A binder for this site on a PaaI family thioesterase from Planctomycetota must cover a largely nonpolar surface, spread over helices and an N-terminal loop, while satisfying the polar groups of neighbouring strands. The binder in this case was a nanobody, numbered sequentially along its chain, as was the target. All structures and binding effects described here were predicted, not measured.

Target: MTLPIDPVATMPVSALLGLVFVERSASEAVLELPLRAELLQGQGRVHGGILATLADTAAVWLLLPQVAEGHTLTSIEFKLNFVRPAVLERGPVRALAKLVRRGRAVALADVELSQQGQLVAKGLFTYLQPELDERGGV

Starting nanobody: QVQLQESGGGLVEAGGSLRLSCLGSGLTLRYPAMGWFRQAPGKEREFVASIVLIFDYTNYADSVKGRFTISRDNAKNTVYLQMSSLKPEDTAVYYCAGLKRNKFDVWGQGTQVTVSS

Predicted complex (target, then binder):
């Protein structure tokens, strides 16, 4: 059967990057980034900002479904350490987000990025869980 | 493995309305998106509507835009298809499906919708 619409392809940044939503549980989420030349920086490695976007998206994908009714999730800060380059020839980059702590106001996720099972980057991602206002904003 | 179960089908006169439901244990946690599809006798299964379950971002087939609305209720683990201004051409078995690895890969058994002229 041919499916005419991929709903992931209609989400702006996810569609732009070609992110693949692999699986999720209450405590973990897995995304993949298939690589292509447009994602590289000038020396042939995947751009660090692209990797940061992948990691942030994985953390949001993990955390947002369990935010309290009438609330949402917004980034406060993150730190991401790059420990190995990601390169086109080694296939997709995998993001594994793990729940560290969900408090009332703040949620924290640990994200690891890997390629072929080898660590590429690791960091902590901190989010506020604010109440939505009457117009769906914060 | 999560089982999806559709309900709400039936016989309705042209111009009428029906609301279909899709119930799935763990639906919101397991699937980034859900979709409705339909299959008329002798035709291939076709896309009707989809919803991204975190952001309520929706998509519709051109043939149903303005008449059908997809929605969800996380507390009930349910996705809905509100169908209005029904036409005989909408007669089909309607299926809900869950997205996995960017493909609609988990399916319910279907519910029959019949629109009389």
């Amino acid at each position: 059967m041919t499916l005419p619409i991929d709903p992931v392809a209609t989400m702006p940044v996810s569609a732009l990057l070609g992110l693949v939503f692999v699986e999720r549980s209450a405590s973990e989420a897995v995304l993949e980034l298939p690589l292509r030349a447009e994602l590289l920086q000038g020396q042939g490695r995947v751009h660090g900002g692209i990797l940061a976007t992948l990691a942030d998206t994985a953390a949001v994908w993990l955390l947002l479904p369990q935010v309290a009714e009438g609330h949402t999730l917004t980034s406060i800060e993150f730190k991401l350490n790059f420990v190995r380059p990601a390169v086109l020839e080694r296939g997709p980059v995998r993001a594994l987000a793990k729940l560290v702590r969900r408090g009332r106001a703040v949620a924290l996720a640990d994200v690891e990025l890997s390629q072929q099972g080898q660590l590429v980057a690791k960091g902590l991602f901190t989010y506020l869980q604010p109440e939505l206002d009457e117009r769906g904003g914060v | 493995q999560v089982q999806l179960q559709e309900s709400g089908g039936g016989l309705v006169e042209a111009g009428g309305s029906l609301r279909l439901s899709c119930l799935g244990s763990g639906l919101t946690l397991r699937y980034p998106a859900m979709g409705w599809f339909r299959q008329a006798p002798g035709k291939e299964r076709e896309f009707v509507a989809s919803i991204v379950l975190i952001f309520d971002y929706t998509n519709y087939a051109d043939s149903v835009k303005g008449r059908f609305t997809i929605s969800r209720d996380n507390a009930k683990n349910t996705v809905y298809l509100q169908m209005s201004s029904l036409k005989p051409e909408d007669t089909a078995v309607y299926y809900c499906a869950g997205l996995k690895r960017n493909k609609f890969d988990v399916w319910g058994q279907g519910t029959q919708v019949t629109v009389s002229s």

The first mutant combined Ile54Gly and Phe55Tyr in the binder's CDR2. Ile54 had touched target Trp61 and Leu64, and Phe55 target Met11 and Leu64. Following these mutations, the complex showed greatly improved predicted binding, and the mutant became the working design. The binder shifted, Tyr55 added Val60 and Trp61 to its partners, and Gly54 only grazed the helix. Removing bulk may have let the neighbouring ring settle in.

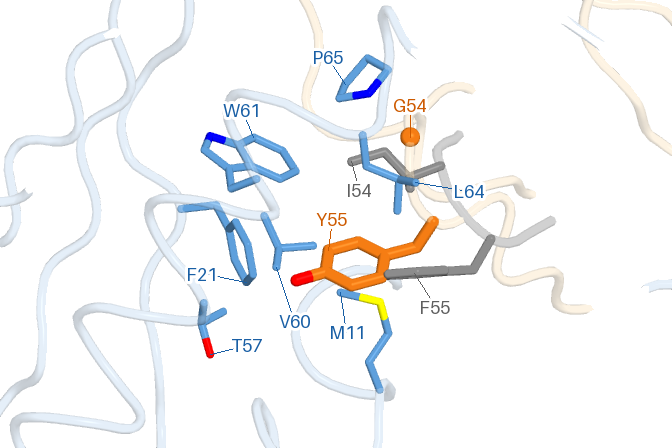
Phe55Tyr and Ile54Gly near target Met11, Trp61 and Leu64, with old side chains gray, new ones orange and target residues blue. Dashes in these pictures mark polar contacts in a single prediction; the text counts only contacts that most of the models share.

Arg30Ser changed a CDR1 residue without steady contacts, while Phe104Leu replaced a CDR3 ring lying on target Pro7. Against the working design, the predicted advantage went to the mutant, which replaced it. Ser30 remained free, whereas Leu104 and binder Arg45 met target Met1, suggesting a better fit around the N-terminus.

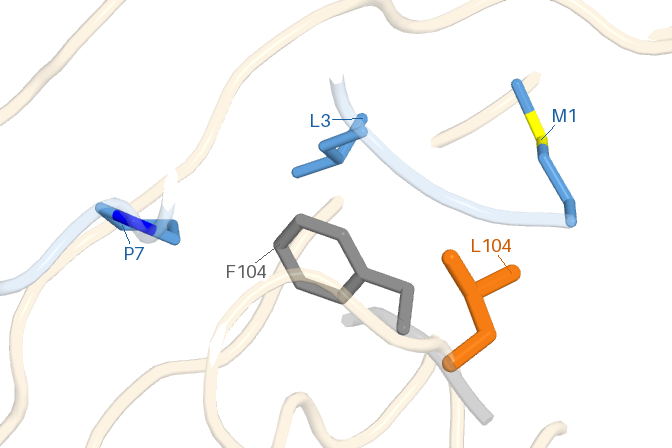
Phe104Leu near target Met1, Leu3 and Pro7.

Thr28Val came with Asn102Asp. Thr28 had touched target Pro65 and hydrogen-bonded through its backbone to Arg24; Asn102 had bonded to target Leu3. With both mutations, the modelled binder held the target about as firmly, and the working design stood. The backbone bonds survived at both positions, which may explain the tolerance.

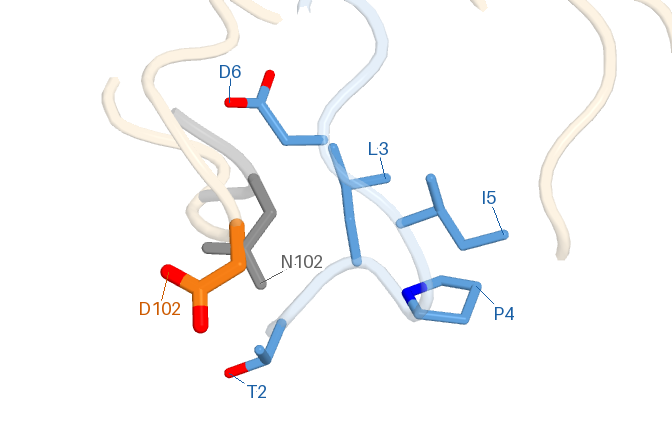
Asn102Asp beside target residues Thr2 to Asp6.

Pro32Ala and Gly54Ala altered a CDR1 proline resting on target Val8, Phe21 and Trp61, and the glycine near target Leu64 and Pro65. Predicted binding was far worse than that of the working design. No reliable arrangement emerged, so lost packing at 32 and crowding at 54 remained conjectures.

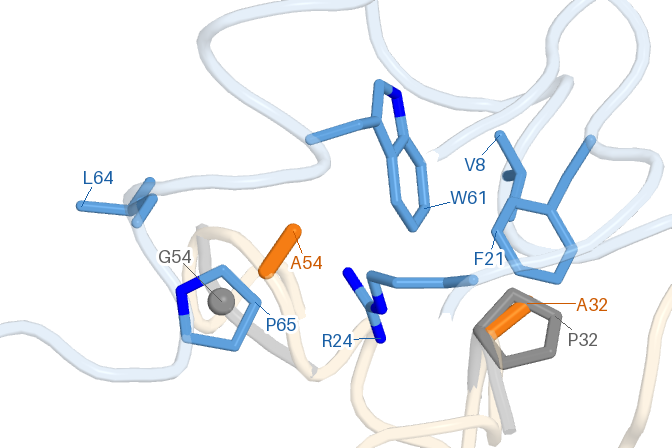
Pro32Ala and Gly54Ala near target Phe21, Trp61 and Leu64, overlaid on the earlier pose.

Pro32Phe enlarged that same proline, and Leu104Phe restored the ring where leucine had touched target Met1. The resulting complex showed severely impaired predicted binding. Phe32 reached Pro7 and Met11 as well, but the binder moved and its Val52 left target Val8, Met11 and Trp61. The ring may have displaced existing packing.

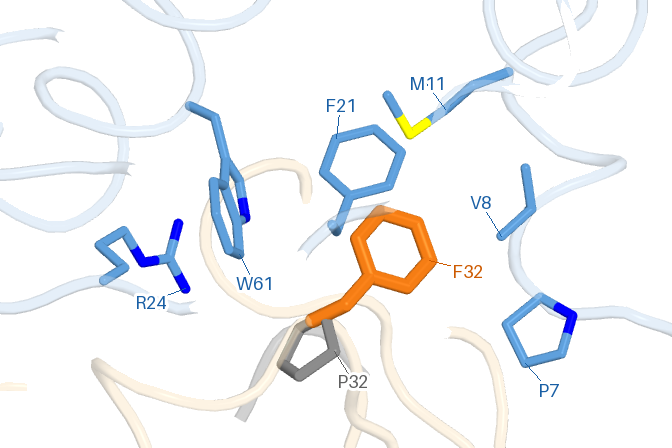
Pro32Phe among target Pro7, Val8, Met11, Phe21 and Trp61.

Leu104Phe was then paired with Leu99Met, at a CDR3 residue that had brushed target Leu3 and Pro7. The computed comparison favored the working design. Both new side chains lay on Pro7, while binder Phe47 lost target Leu3, perhaps reflecting a looser grip on the N-terminal loop.

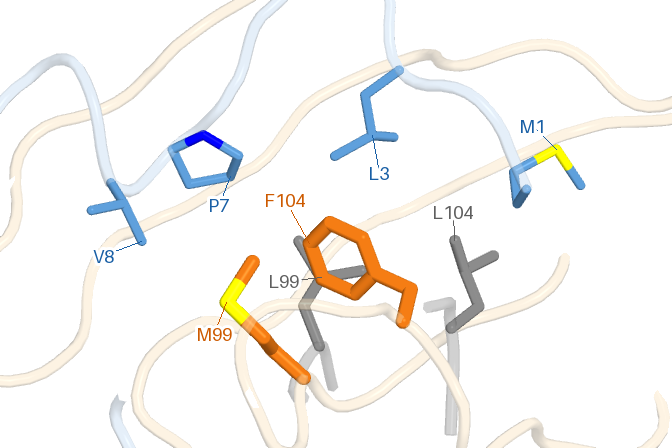
Leu104Phe and Leu99Met near target Met1, Leu3 and Pro7.

Gly54Leu and Arg101Tyr replaced residues making only light contact, the glycine with target Leu64 and Pro65, the arginine around target Val20 and Phe21. With these, the binder was predicted to hold the target much less firmly. It found no dependable placement, and either added bulk or lost charge could have been responsible.

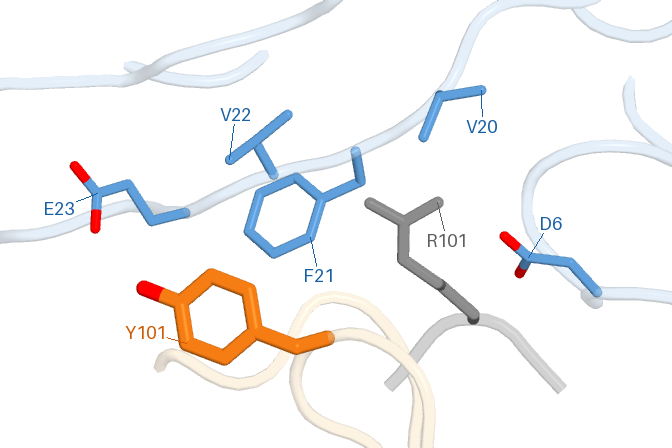
Arg101Tyr near target Val20, Phe21 and Glu23, overlaid on the earlier pose.

Val52Gly and Tyr57Thr shortened CDR2 side chains. Val52 had touched target Pro7, Val8, Met11 and Trp61, and Tyr57 target Thr10, Met11 and Pro12. Expected binding fell far below that of the working design. The complex could not be modelled with confidence, plausibly because so much nonpolar cover was gone.

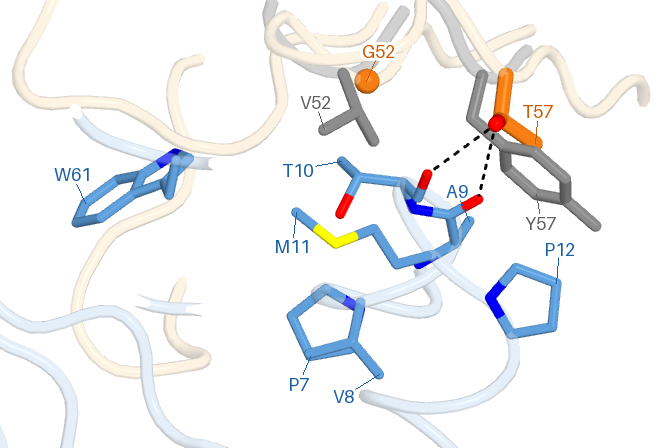
Tyr57Thr and Val52Gly near target Pro7, Thr10, Met11 and Trp61.

Leu29Phe changed a CDR1 contact with target Ala26 and Gln66, and Ser50Asp a CDR2 contact with target Pro7. Following the pair, predicted binding was greatly impaired. No convincing pose remained; a carboxylate pressed against proline would be costly to desolvate, though the larger ring might also have interfered.

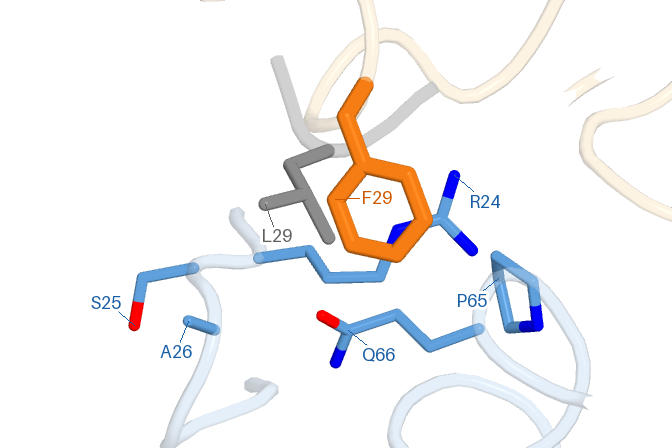
Leu29Phe near target Ala26 and Gln66, overlaid on the earlier pose.

Pro32Leu and Leu99Tyr revisited the proline on target Val8, Phe21 and Trp61 and the leucine skimming target Leu3 and Pro7. The predicted advantage lay with the mutant, which became the working design. In a shifted pose, Leu32 touched Pro7, Met11, Phe21 and Trp61, while Tyr99 lay against Leu3 and Pro7 and hydrogen-bonded to Asp6. Binder Arg72 also bonded to the backbone of target Pro65. Closer nonpolar packing and new polar partners probably both helped.

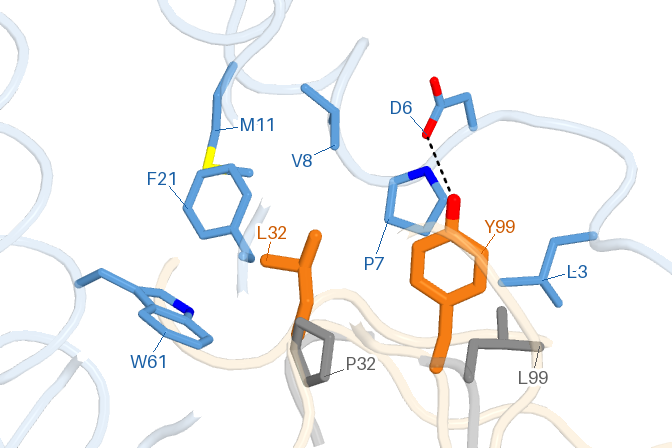
Pro32Leu and Leu99Tyr near target Leu3, Asp6, Pro7, Phe21 and Trp61.

Met34Val in CDR1 and Asp56Gly in CDR2 involved residues without lasting target contacts. With them, the modelled binder held the target less firmly. Neither new residue touched it, yet binder Arg72 and Asn74 lost their bonds to target Pro65, suggesting an indirect effect on loop shape.

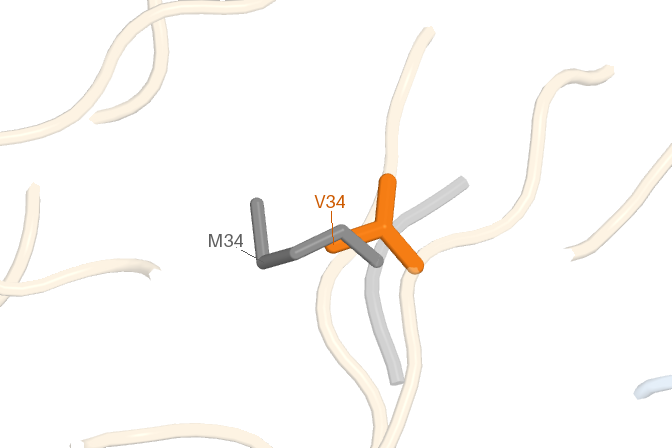
Met34Val, with no target residue close enough to be drawn.

Val52Met was combined with Leu104Phe. Val52 now rested on target Pro7, and Leu104 on target Met1, Thr2 and Leu3. Predicted binding was worse than that of the working design. Met52 gained Met11, but Phe104 traded the N-terminal residues for Pro7, which binder Leu32 lost. The larger side chains may have competed for that surface.

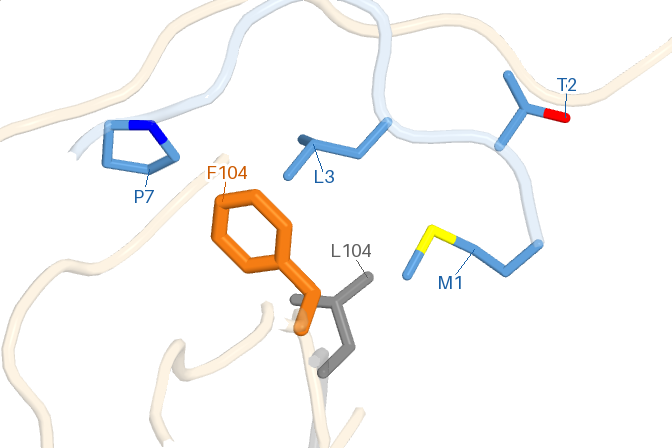
Leu104Phe near target Met1, Thr2, Leu3 and Pro7.

Leu53Tyr and Tyr55Glu altered a CDR2 leucine glancing off target Arg24 and Pro65 and the ring on target Leu64. The complex showed sharply impaired predicted binding. Its geometry was uncertain, but glutamate would be expected to suit that nonpolar helix face poorly.

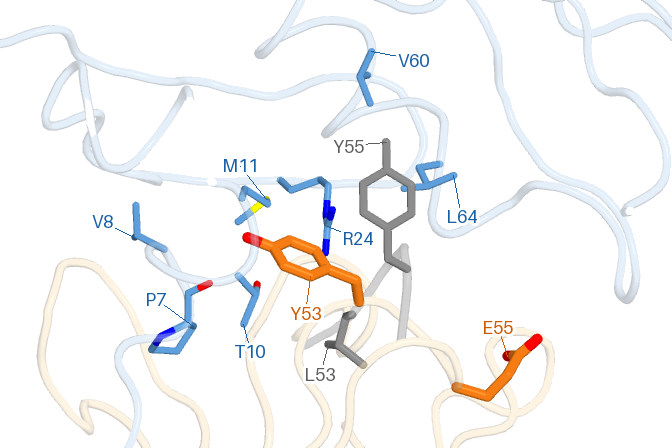
Leu53Tyr and Tyr55Glu near target Arg24, Val60 and Leu64, overlaid on the earlier pose.

Gly54Trp, beside target Leu64 and Pro65, accompanied Asn102Ile, at a residue now touching target Val20. The working design had a large predicted advantage. Trp54 reached Met11, Val60 and Trp61, and Ile102 met Leu3 and Asp6, but the binder shifted and its Tyr31 lost a backbone bond to target Arg24. Accommodating the indole may have pulled CDR1 away.

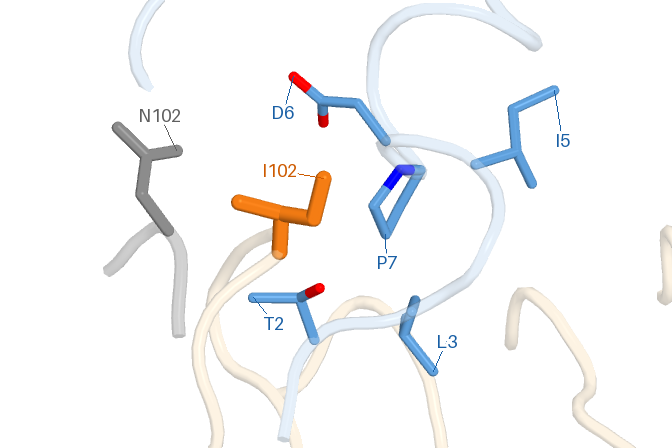
Asn102Ile near target Leu3 and Asp6, with the old binder overlaid on the new pose.

Asn102Ile, again at the Val20 contact, was also tried with Leu32Ile, where leucine spanned target Pro7, Met11, Phe21 and Trp61. This binder was predicted to hold the target far less firmly. Ile32 missed Met11, Ile102 made scant contact, and binder Arg101 lost its backbone bond to target Phe21. Branching next to the backbone may have suited one or both positions poorly.

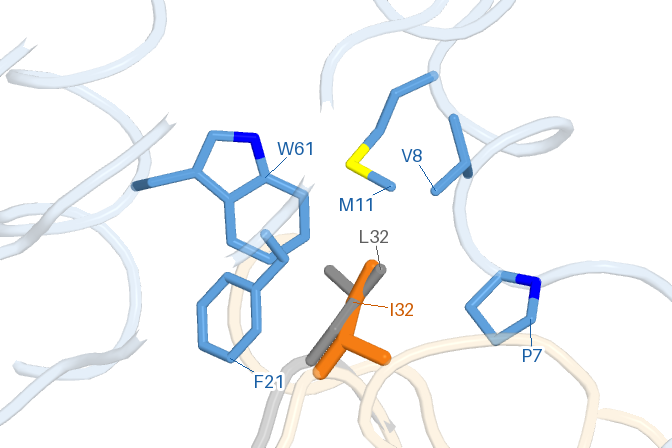
Leu32Ile among target Pro7, Met11, Phe21 and Trp61.

Ser30Ile and Tyr31Ala changed a serine brushing target Arg24 and a tyrosine whose backbone bonded to it. Computed binding was much worse than that of the working design. The pose moved, neither new residue kept steady contact, and binder Arg101 lost its salt bridge to target Glu23. The original side chains may have helped to position CDR1.

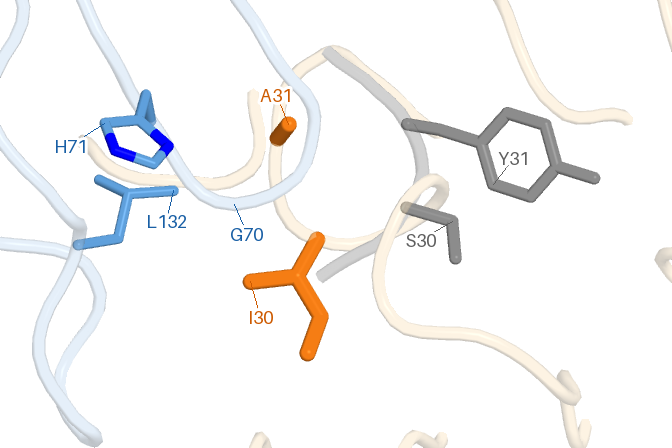
Tyr31Ala and Ser30Ile with target Gly70, His71 and Leu132, the old binder overlaid on the new pose.

Leu32Phe and Asn102Thr replaced the leucine in the patch around target Trp61 and the asparagine on target Val20. Following these mutations, predicted binding was heavily impaired. Phe32 added Val8, but Thr102 lost contact and binder Arg101 gave up its bonds to target Phe21 and Glu23. Extra packing apparently could not offset the release of that strand.

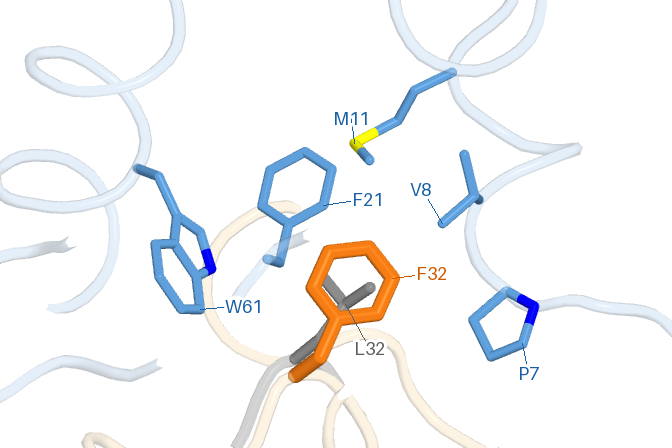
Leu32Phe among target Pro7, Val8, Met11, Phe21 and Trp61.

The best design overall thus carried Arg30Ser, Pro32Leu, Ile54Gly, Phe55Tyr, Leu99Tyr and Phe104Leu. Its interface was confidently modelled, and its predicted binding far exceeded that of the start.

Final nanobody: QVQLQESGGGLVEAGGSLRLSCLGSGLTLSYLAMGWFRQAPGKEREFVASIVLGYDYTNYADSVKGRFTISRDNAKNTVYLQMSSLKPEDTAVYYCAGYKRNKLDVWGQGTQVTVSS

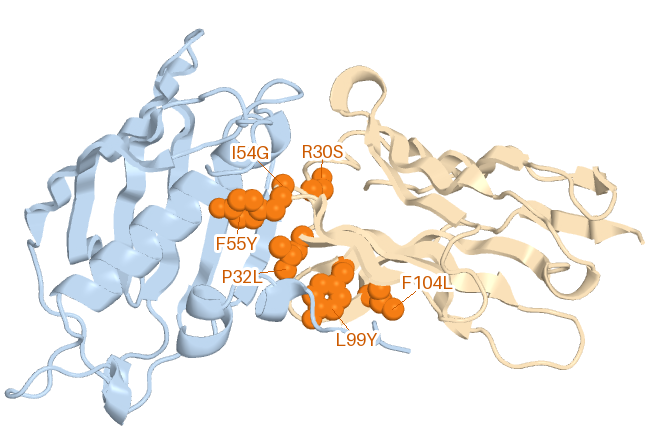
The final complex, with the target pale blue, the binder pale orange and side chains differing from the start as orange spheres.

Because mutations came in pairs, no individual contribution was isolated, but the predictions favored fitted nonpolar packing bordered by hydrogen bonds. On the binder, that meant leucine at 32 for target Pro7, Met11, Phe21 and Trp61, valine at 52 for Pro7, and glycine at 54 beside tyrosines at 55 and 57 for Leu64 and Thr10. The target's N-terminal loop was best served by leucine at 104 and a tyrosine at 99 able to bond to Asp6. At the polar rim, the favored design bonded the backbone of binder positions 29 and 31 to target Arg24, its Arg101 to target Phe21 and Glu23, and its Arg72 and Asn74 to target Pro65. The predictions disfavored mutants that added a side chain back at 54, put phenylalanine at 32 or 104, placed isoleucine or threonine at 102, trimmed 52 and 57, or set acids against the nonpolar surface.